# Mutating a minibinder against a Tctex-type dynein light chain

The binder covered a surface of the Tctex-type dynein light chain from Chloropicon where the edge of a β-sheet ran beside a helix. The edge offered backbone hydrogen bonds, while the helix and the face of the sheet offered nonpolar patches bordered by charged residues.

Target sequence: MDIPAAGLDKADIETTVREAVGSTLGKSTFIHNKVDGWIAKVMETCLKRLAQSAKQYKYVVSCQIMQNAGAGSCVTSTYSWDPRTDDCITVDWQNDHILCIVSVYWLAV

Starting binder sequence: SIAAILQELVDLARFPDDDSDERVEELVRELARELAELLGVDLEPPPRRVRLEGSDAEYLMGQFRVVYPEDDDLPEYFFGILVQIN

Predicted starting complex, target first:
């Protein structure tokens, strides 16, 4: 199946994001002094893979990481941006120790 | 507001002009400020320009840590944003 050059498939973007997060965080525990590096790596990996697949877009990637304490988090809902749902996606990812939320917006150029 | 900033970013991508790269950088800085205000924290470092390995493009990266030392019920979390400028 070819990815259309004029548009992005949200499911393909979600897969890309989940793979980037999984490859960066894997089964890690929450290690406070590594989180800044994890955020940078997740964002860079997402952007590189997205830019390779569809070069007609500029991307905004955000990444939030917090410790998974088992309680629901109102912080997650506070950071959920949805002003233009057709041009953005938010991916919730977690393992037993880490919550990670990645948002991707794509801007056609 | 955050929604307004994102709307303008979308509009700039669809109808770019000679000043679009500068306006994008301004909007990302404003977005970071709005998020810091929403979280009730000071914005530590300003966003910085970076280049990714294997890319000719420039990017703007901001990384923020949110700590609520006075409120044990709120989780510590980390936030980052990365925007392609050109």
């Amino acid at each position: 199946m070819d990815i259309p050059a004029a548009g992005l498939d949200k499911a393909d973007i979600e897969t890309t994001v989940r793979e980037a997060v999984g490859s960066t965080l894997g089964k890690s525990t929450f290690i406070h002094n590594k989180v800044d590096g994890w955020i940078a790596k997740v964002m860079e990996t997402c952007l590189k893979r997205l830019a390779q697949s569809a070069k007609q877009y500029k991307y905004v990637v955000s990444c939030q990481i917090m410790q998974n304490a088992g309680a629901g988090s109102c912080v997650t809902s506070t950071y959920s941006w949805d002003p233009r749902t057709d041009d953005c996606i938010t991916v919730d990812w977690q393992n037993d120790h880490i919550l990670c939320i990645v948002s991707v917006y794509w801007l056609a150029v | 507001s955050i929604a307004a900033i994102l709307q303008e970013l979308v509009d700039l991508a669809r109808f770019p002009d000679d000043d679009s790269d500068e306006r994008v950088e301004e909007l990302v800085r404003e977005l970071a400020r709005e998020l810091a205000e929403l979280l009730g924290v000071d914005l530590e470092p300003p966003p910085r320009r970076v280049r990714l390995e294997g890319s000719d493009a420039e990017y703007l990266m901001g990384q923020f840590r949110v700590v609520y030392p006075e409120d044990d019920d709120l989780p510590e979390y980390f936030f980052g944003i990365l925007v392609q400028i050109n």

The binder's third strand paired with the target strand running from Tyr59 to Ile65. Its second strand lay against the target helix, and its own helices covered target Trp81, Tyr105 and Leu107.

All structures, and all verdicts on whether binding rose, fell or held, came from computation rather than measurement. Each candidate was built from and compared with the working design, the best sequence up to that point. Residues belong to the binder unless marked as the target's.

## Leucine in place of Phe78, serine in place of Val83

This pair was predicted to diminish binding and was dropped. In the third strand, Phe78 had nestled against target Phe30, His32, Val35 and Ile39, and Val83 against target Val60. The candidate could not be placed reliably, so lost nonpolar packing is only a plausible explanation.

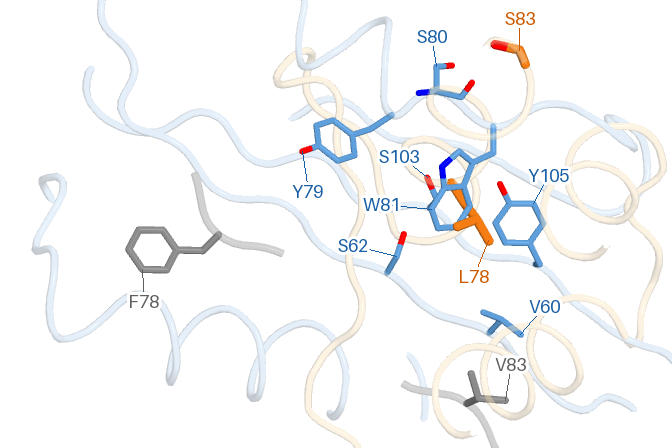
Leucine at 78 and serine at 83, laid onto the earlier pose, with target Val60, Tyr79 and Trp81 (old side chains gray, new orange, target blue). The close-ups each come from a single predicted structure, whose polar contacts are dashed; the text counts only contacts that most of the models share.

## Glutamate in place of Gln7, phenylalanine in place of Val50, proline in place of Tyr77

These mutations were predicted to be harmless, but brought no advantage and were not kept. Position 7, in the first helix, lost its hydrogen bond to target Arg84, while Phe50, in the first strand, gained contact with target Glu44. Pro77 still met target Met66 and Tyr79. Gains and losses may have cancelled.

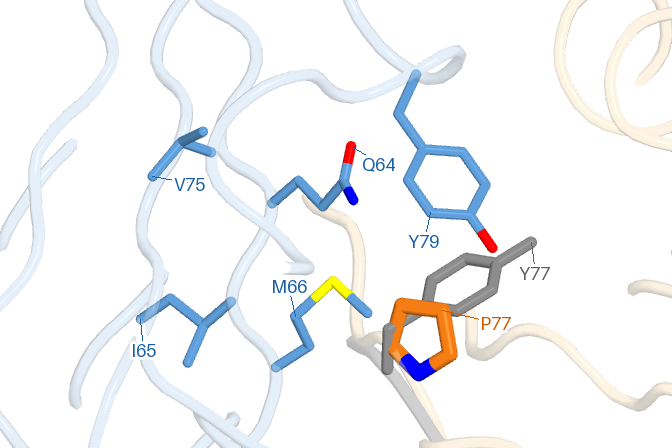
Proline in place of Tyr77, with target Met66 and Tyr79.

## Glutamate in place of both Ala13 and Pro75

Predicted binding was about unchanged, and the starting sequence stayed. Position 13, in the first helix, traded packing against target Leu107 and Ala108 for a salt bridge with target Lys58, while loop residue Glu75 found no lasting partner. Salt bridges often yield little because both charges must shed water.

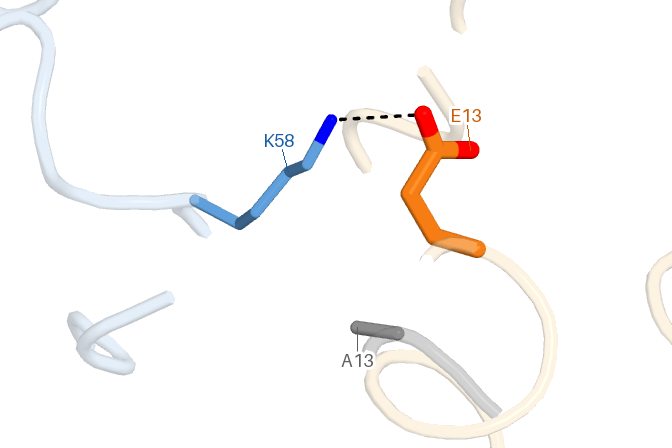
Glutamate in place of Ala13 beside target Lys58, with the old binder laid onto the new pose.

## Leucine in place of Val10, alanine in place of Leu82

This candidate was predicted to boost binding and became the working design. In the first helix, Val10 had reached only target Leu107; the longer leucine also reached target Val60, Pro83 and Tyr105. In the third strand, Ala82 gave up packing against target Met43, Glu44 and Leu47 but kept the backbone hydrogen bond to target Val61. Better coverage of the sheet, less crowding against the helix, or both could explain the gain.

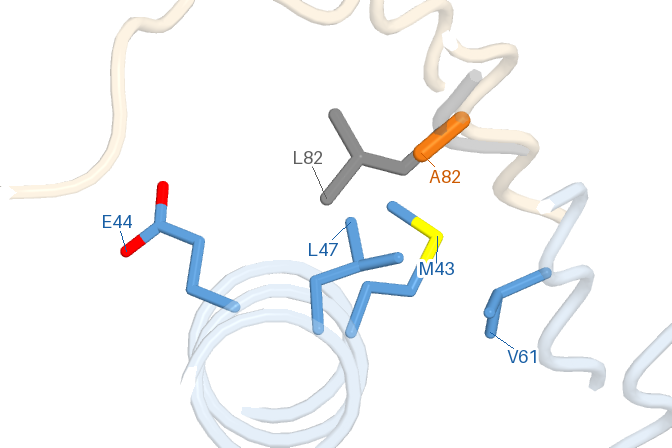
Alanine in place of Leu82, with target Met43, Glu44, Leu47 and Val61.

## Proline in place of Glu53, glutamine in place of Phe79

The combination was predicted to be harmful and was set aside. Phe79 had rested on target Ser62, Gln64 and Trp81. Glutamine hydrogen-bonded to the first two but left the tryptophan, and the binder's first helix also lost contacts. Loop residue Pro53 only grazed target Lys48. The new polar bonds apparently could not replace aromatic packing.

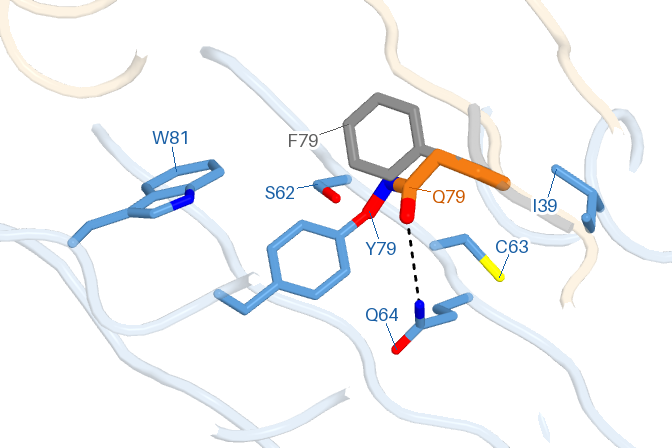
Glutamine in place of Phe79, with target Ser62, Gln64 and Trp81.

## Proline in place of Glu53, threonine in place of Ser55, phenylalanine in place of Met61

Modelled binding held steady, and none of these was adopted. In the second strand, Phe61 kept methionine's contacts with target Met43 and Glu44 and added target Leu47. The two loop mutations scarcely reached the target. Gln7 and Leu10 lost contact with target Pro83, perhaps offsetting any benefit.

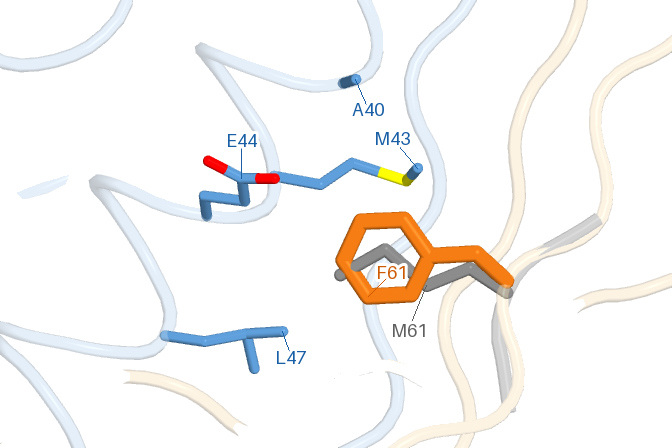
Phenylalanine in place of Met61, with target Met43, Glu44 and Leu47.

## Glutamate in place of Met61, methionine in place of Gln63, lysine in place of Phe78

Together these were predicted to diminish binding, so they were discarded. Lys78 formed a salt bridge with target Asp36 but lost target Phe30. Met63 packed against the target helix without glutamine's hydrogen bond to the backbone of target Asp36. Glu61 lost contact with target Glu44, possibly because like charges repel.

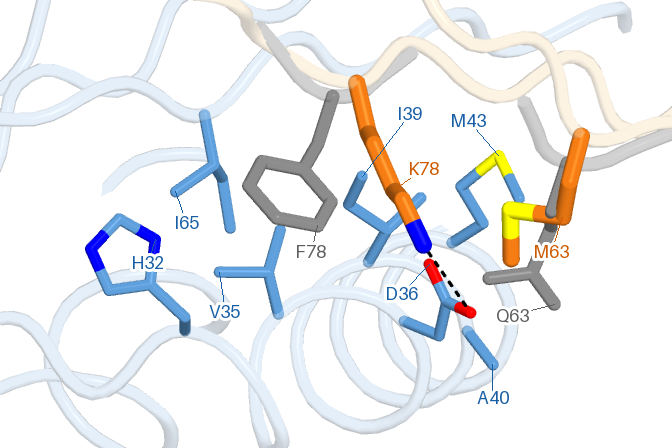
Lysine at 78 and methionine at 63, with target Val35, Asp36, Ile39 and Ala40.

## Valine in place of Ile2, histidine in place of Ala82

This pair was predicted to be very harmful and was rejected. Ile2, in the first helix, had touched target Trp81, and Ala82 had paired with target Val61. No dependable pose emerged. A rigid, polar ring at 82 may fit poorly beside the target helix, although the shortening at 2 could also have mattered.

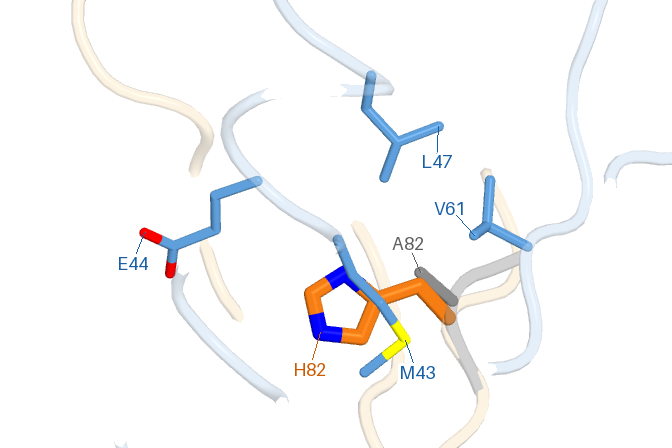
Histidine in place of Ala82, with target Met43, Leu47 and Val61.

## Tyrosine in place of Phe78, glutamine in place of Phe79

Predicted binding fell, and the working design stood. The two phenylalanines had gripped opposite sides of the sheet edge, one at target Phe30 and Val35, the other at target Trp81. The candidate's placement was too uncertain to read new contacts. Gln79 had now appeared in two unfavorable candidates, which cast suspicion on it without isolating it.

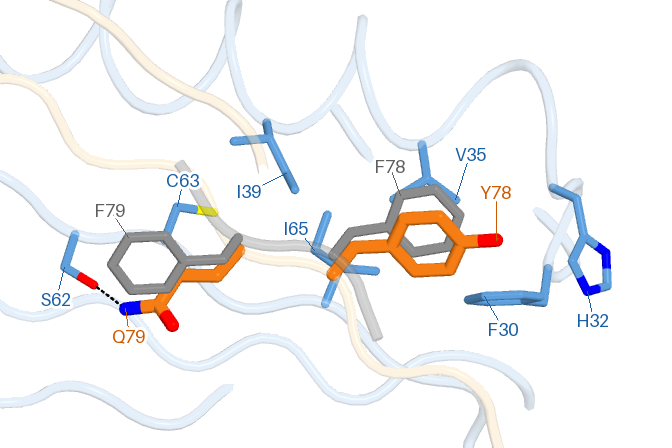
Tyrosine at 78 and glutamine at 79, with target Phe30, Val35 and Ser62.

## Isoleucine in place of Leu6, threonine in place of Pro46, tyrosine in place of Phe78

These mutations were predicted to be helpful, and all were carried forward. Tyr78 preserved the ring's packing against target Phe30 and Val35 and the backbone bond to target Ile65. Ile6, in the first helix, exchanged target Trp81 for Tyr105, while Thr46, in the first strand, made no stable contact. Glu76 gained a backbone hydrogen bond with target Gln67, so extended strand pairing may have contributed.

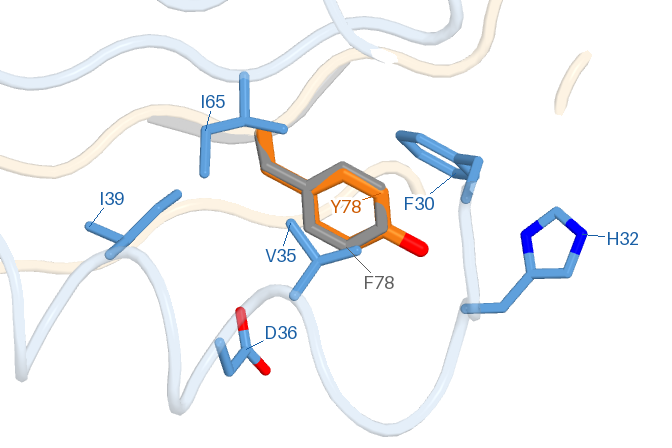
Tyrosine in place of Phe78, with target Phe30, Val35 and Ile65.

## Proline in place of Ala3, leucine in place of Pro16, valine in place of Tyr78

This candidate was predicted to diminish binding and went no further. Val78 touched target Val35 and Ile39 but fell short of target Phe30, suggesting that the site preferred a ring. Positions 3 and 16 only brushed the target before and after. Arg48 also lost a salt bridge with target Glu44.

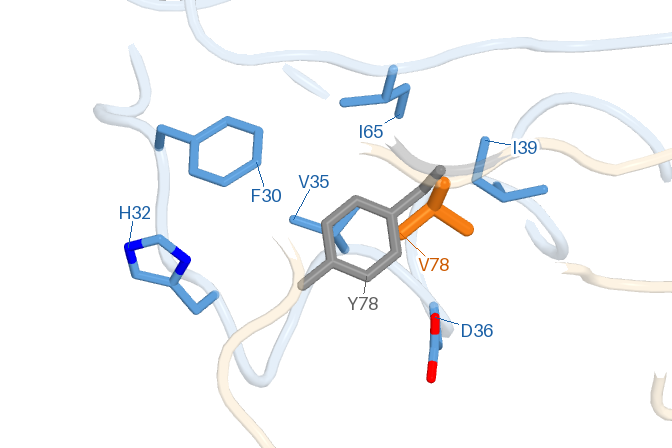
Valine in place of Tyr78, with target Phe30, Val35 and Ile39.

## Alanine in place of Leu52, arginine in place of Tyr77, tryptophan in place of Gln84

A large loss of binding was predicted, and the set was dropped. Shortening loop residue 52 removed packing against target Glu44 and Leu47. Arg77 bonded to the backbone of target Ser77 but abandoned target Gln64. Trp84 added packing against target Ala51 and Tyr59, yet lost glutamine's side-chain hydrogen bond to the latter's backbone. Glu76 also came unpaired from target Gln67, so both ends of the strand pairing may have suffered.

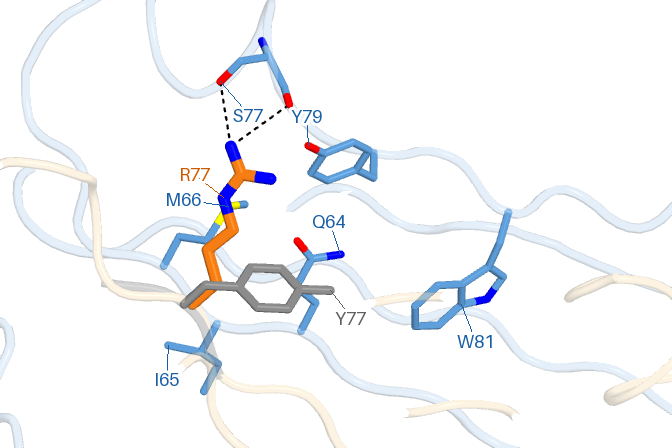
Arginine in place of Tyr77, with target Gln64, Met66, Ser77 and Tyr79.

## Histidine in place of Ile6, phenylalanine in place of Met61

The pair was predicted to boost binding and entered the working design. His6 lay against target Trp81 and Tyr105 and hydrogen-bonded to the tryptophan. Met61 had by now touched only target Glu44, whereas Phe61 also covered target Met43 and Leu47. Phe61 had earlier belonged to a neutral candidate, which hints at a role for histidine, but the surrounding sequence differed.

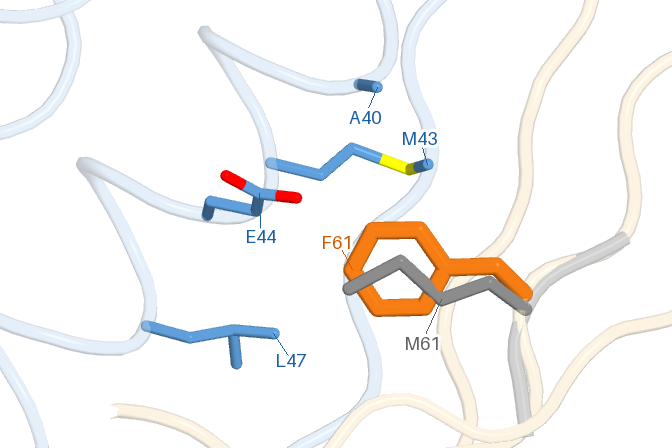
Phenylalanine in place of Met61, with target Ala40, Met43, Glu44 and Leu47.

## Methionine in place of Ala3, arginine in place of Phe64

These were predicted to diminish binding sharply and were not retained. Met3 just reached target Tyr79, and position 64, in the second strand, lost a marginal contact with target Asp36. Arg14 lost a hydrogen bond to target Ala108. Such modest changes do not explain so large a drop.

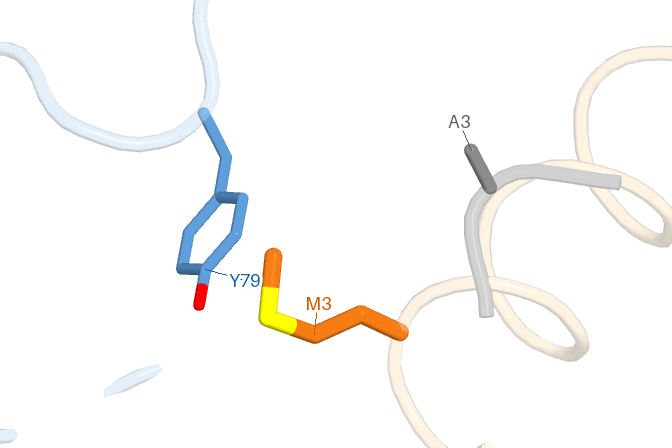
Methionine in place of Ala3 near target Tyr79, with the old binder laid onto the new pose.

## Glutamate in place of His6, serine in place of Gln63, methionine in place of Tyr77

This trio was predicted to be harmful, leaving the working design unchanged. Glu6 lost the hydrogen bond to target Trp81 and the packing against target Tyr105. Ser63 seemed too short to reach target Asp36 or Ile39. Met77 still touched target Gln64 and Met66, but without tyrosine's hydrogen bond. The cost could not be assigned to one mutation.

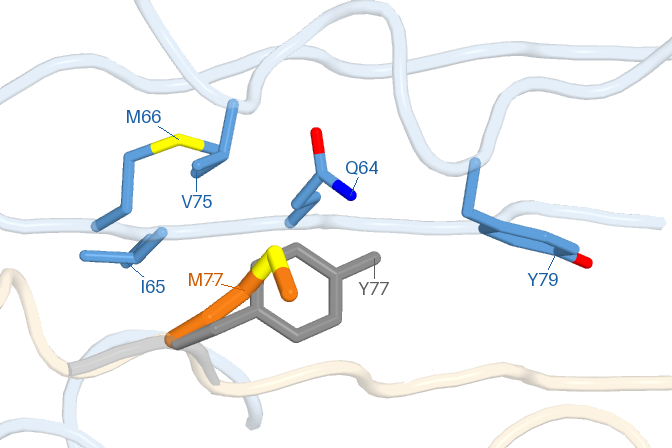
Methionine in place of Tyr77, with target Gln64, Met66 and Tyr79.

## Alanine in place of Leu10, methionine in place of Leu35, phenylalanine in place of Tyr78

Predicted binding dropped steeply, and the candidate was discarded. Ala10 touched target Leu107 but no longer covered target Val60 and Tyr105. In the second helix, Met35 barely reached target Tyr79, where leucine had packed. Phe78 retained the ring contacts but lacked the hydroxyl that had by then bonded to the backbone of target His32. Thinner packing and the missing bond may both have counted.

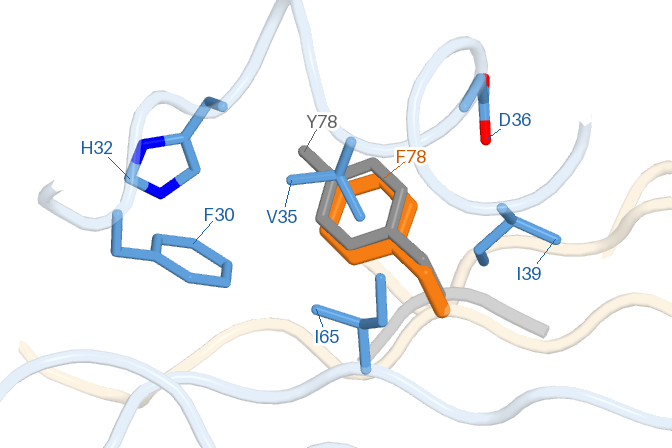
Phenylalanine in place of Tyr78, with target Phe30, His32 and Val35.

## Lysine in place of Arg14, phenylalanine in place of Tyr59, methionine in place of Tyr77

These mutations were predicted to be helpful and were kept. In the second strand, Phe59 held on to target Leu47 and added contact with the target's own Tyr59. Lys14, in the first helix, stayed against target Leu107 but lost the bond to target Ala108, and Met77 retained only target Met66. The added aromatic packing may have helped, though the contacts do not clearly account for the gain.

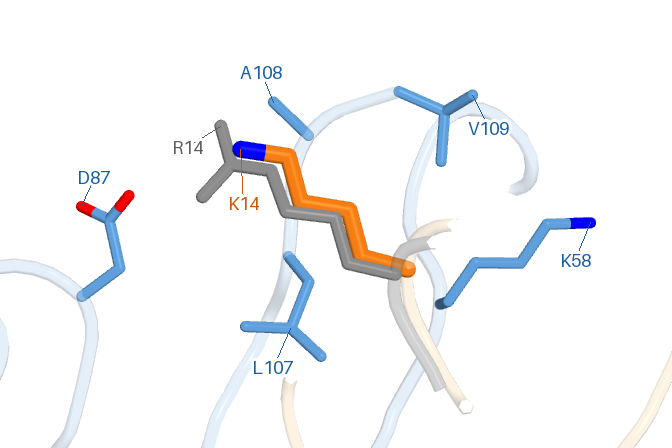
Lysine in place of Arg14, with target Leu107 and Ala108.

## The resulting design and what this target wants

That last candidate was the best overall, with predicted binding far better than that of the starting binder. It carried His6, Leu10, Lys14, Thr46, Phe59, Phe61, Met77, Tyr78 and Ala82.

Final sequence: SIAAIHQELLDLAKFPDDDSDERVEELVRELARELAELLGVDLEPTPRRVRLEGSDAEFLFGQFRVVYPEDDDLPEMYFGIAVQIN

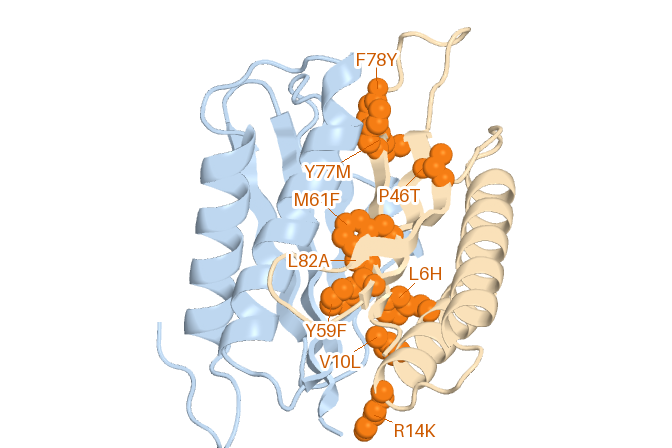
The whole final complex, with the target pale blue, the binder pale orange and side chains that differ from the start as orange spheres.

The predictions favor a strand whose backbone at positions 78, 80, 82 and 84 pairs with target Ile65, Cys63, Val61 and Tyr59. Along it, they favor an aromatic ring at 78 against target Phe30, preferably tyrosine, phenylalanine at 79 against target Trp81, and a small residue at 82.

Against the target helix, they favor nonpolar bulk at 52, 59 and 61 around target Leu47, with glutamine at 63 reaching the backbone of target Asp36. Over the sheet, they favor leucine at 10 and valine at 83 on target Val60, and histidine at 6 beside target Tyr105.

They argue against removing the rings at 78 or 79, even for new polar bonds, against histidine at 82 or glutamate at 6 or 61, and against shrinking 10, 52 or 63. Because every candidate combined mutations, each of these preferences remains an inference.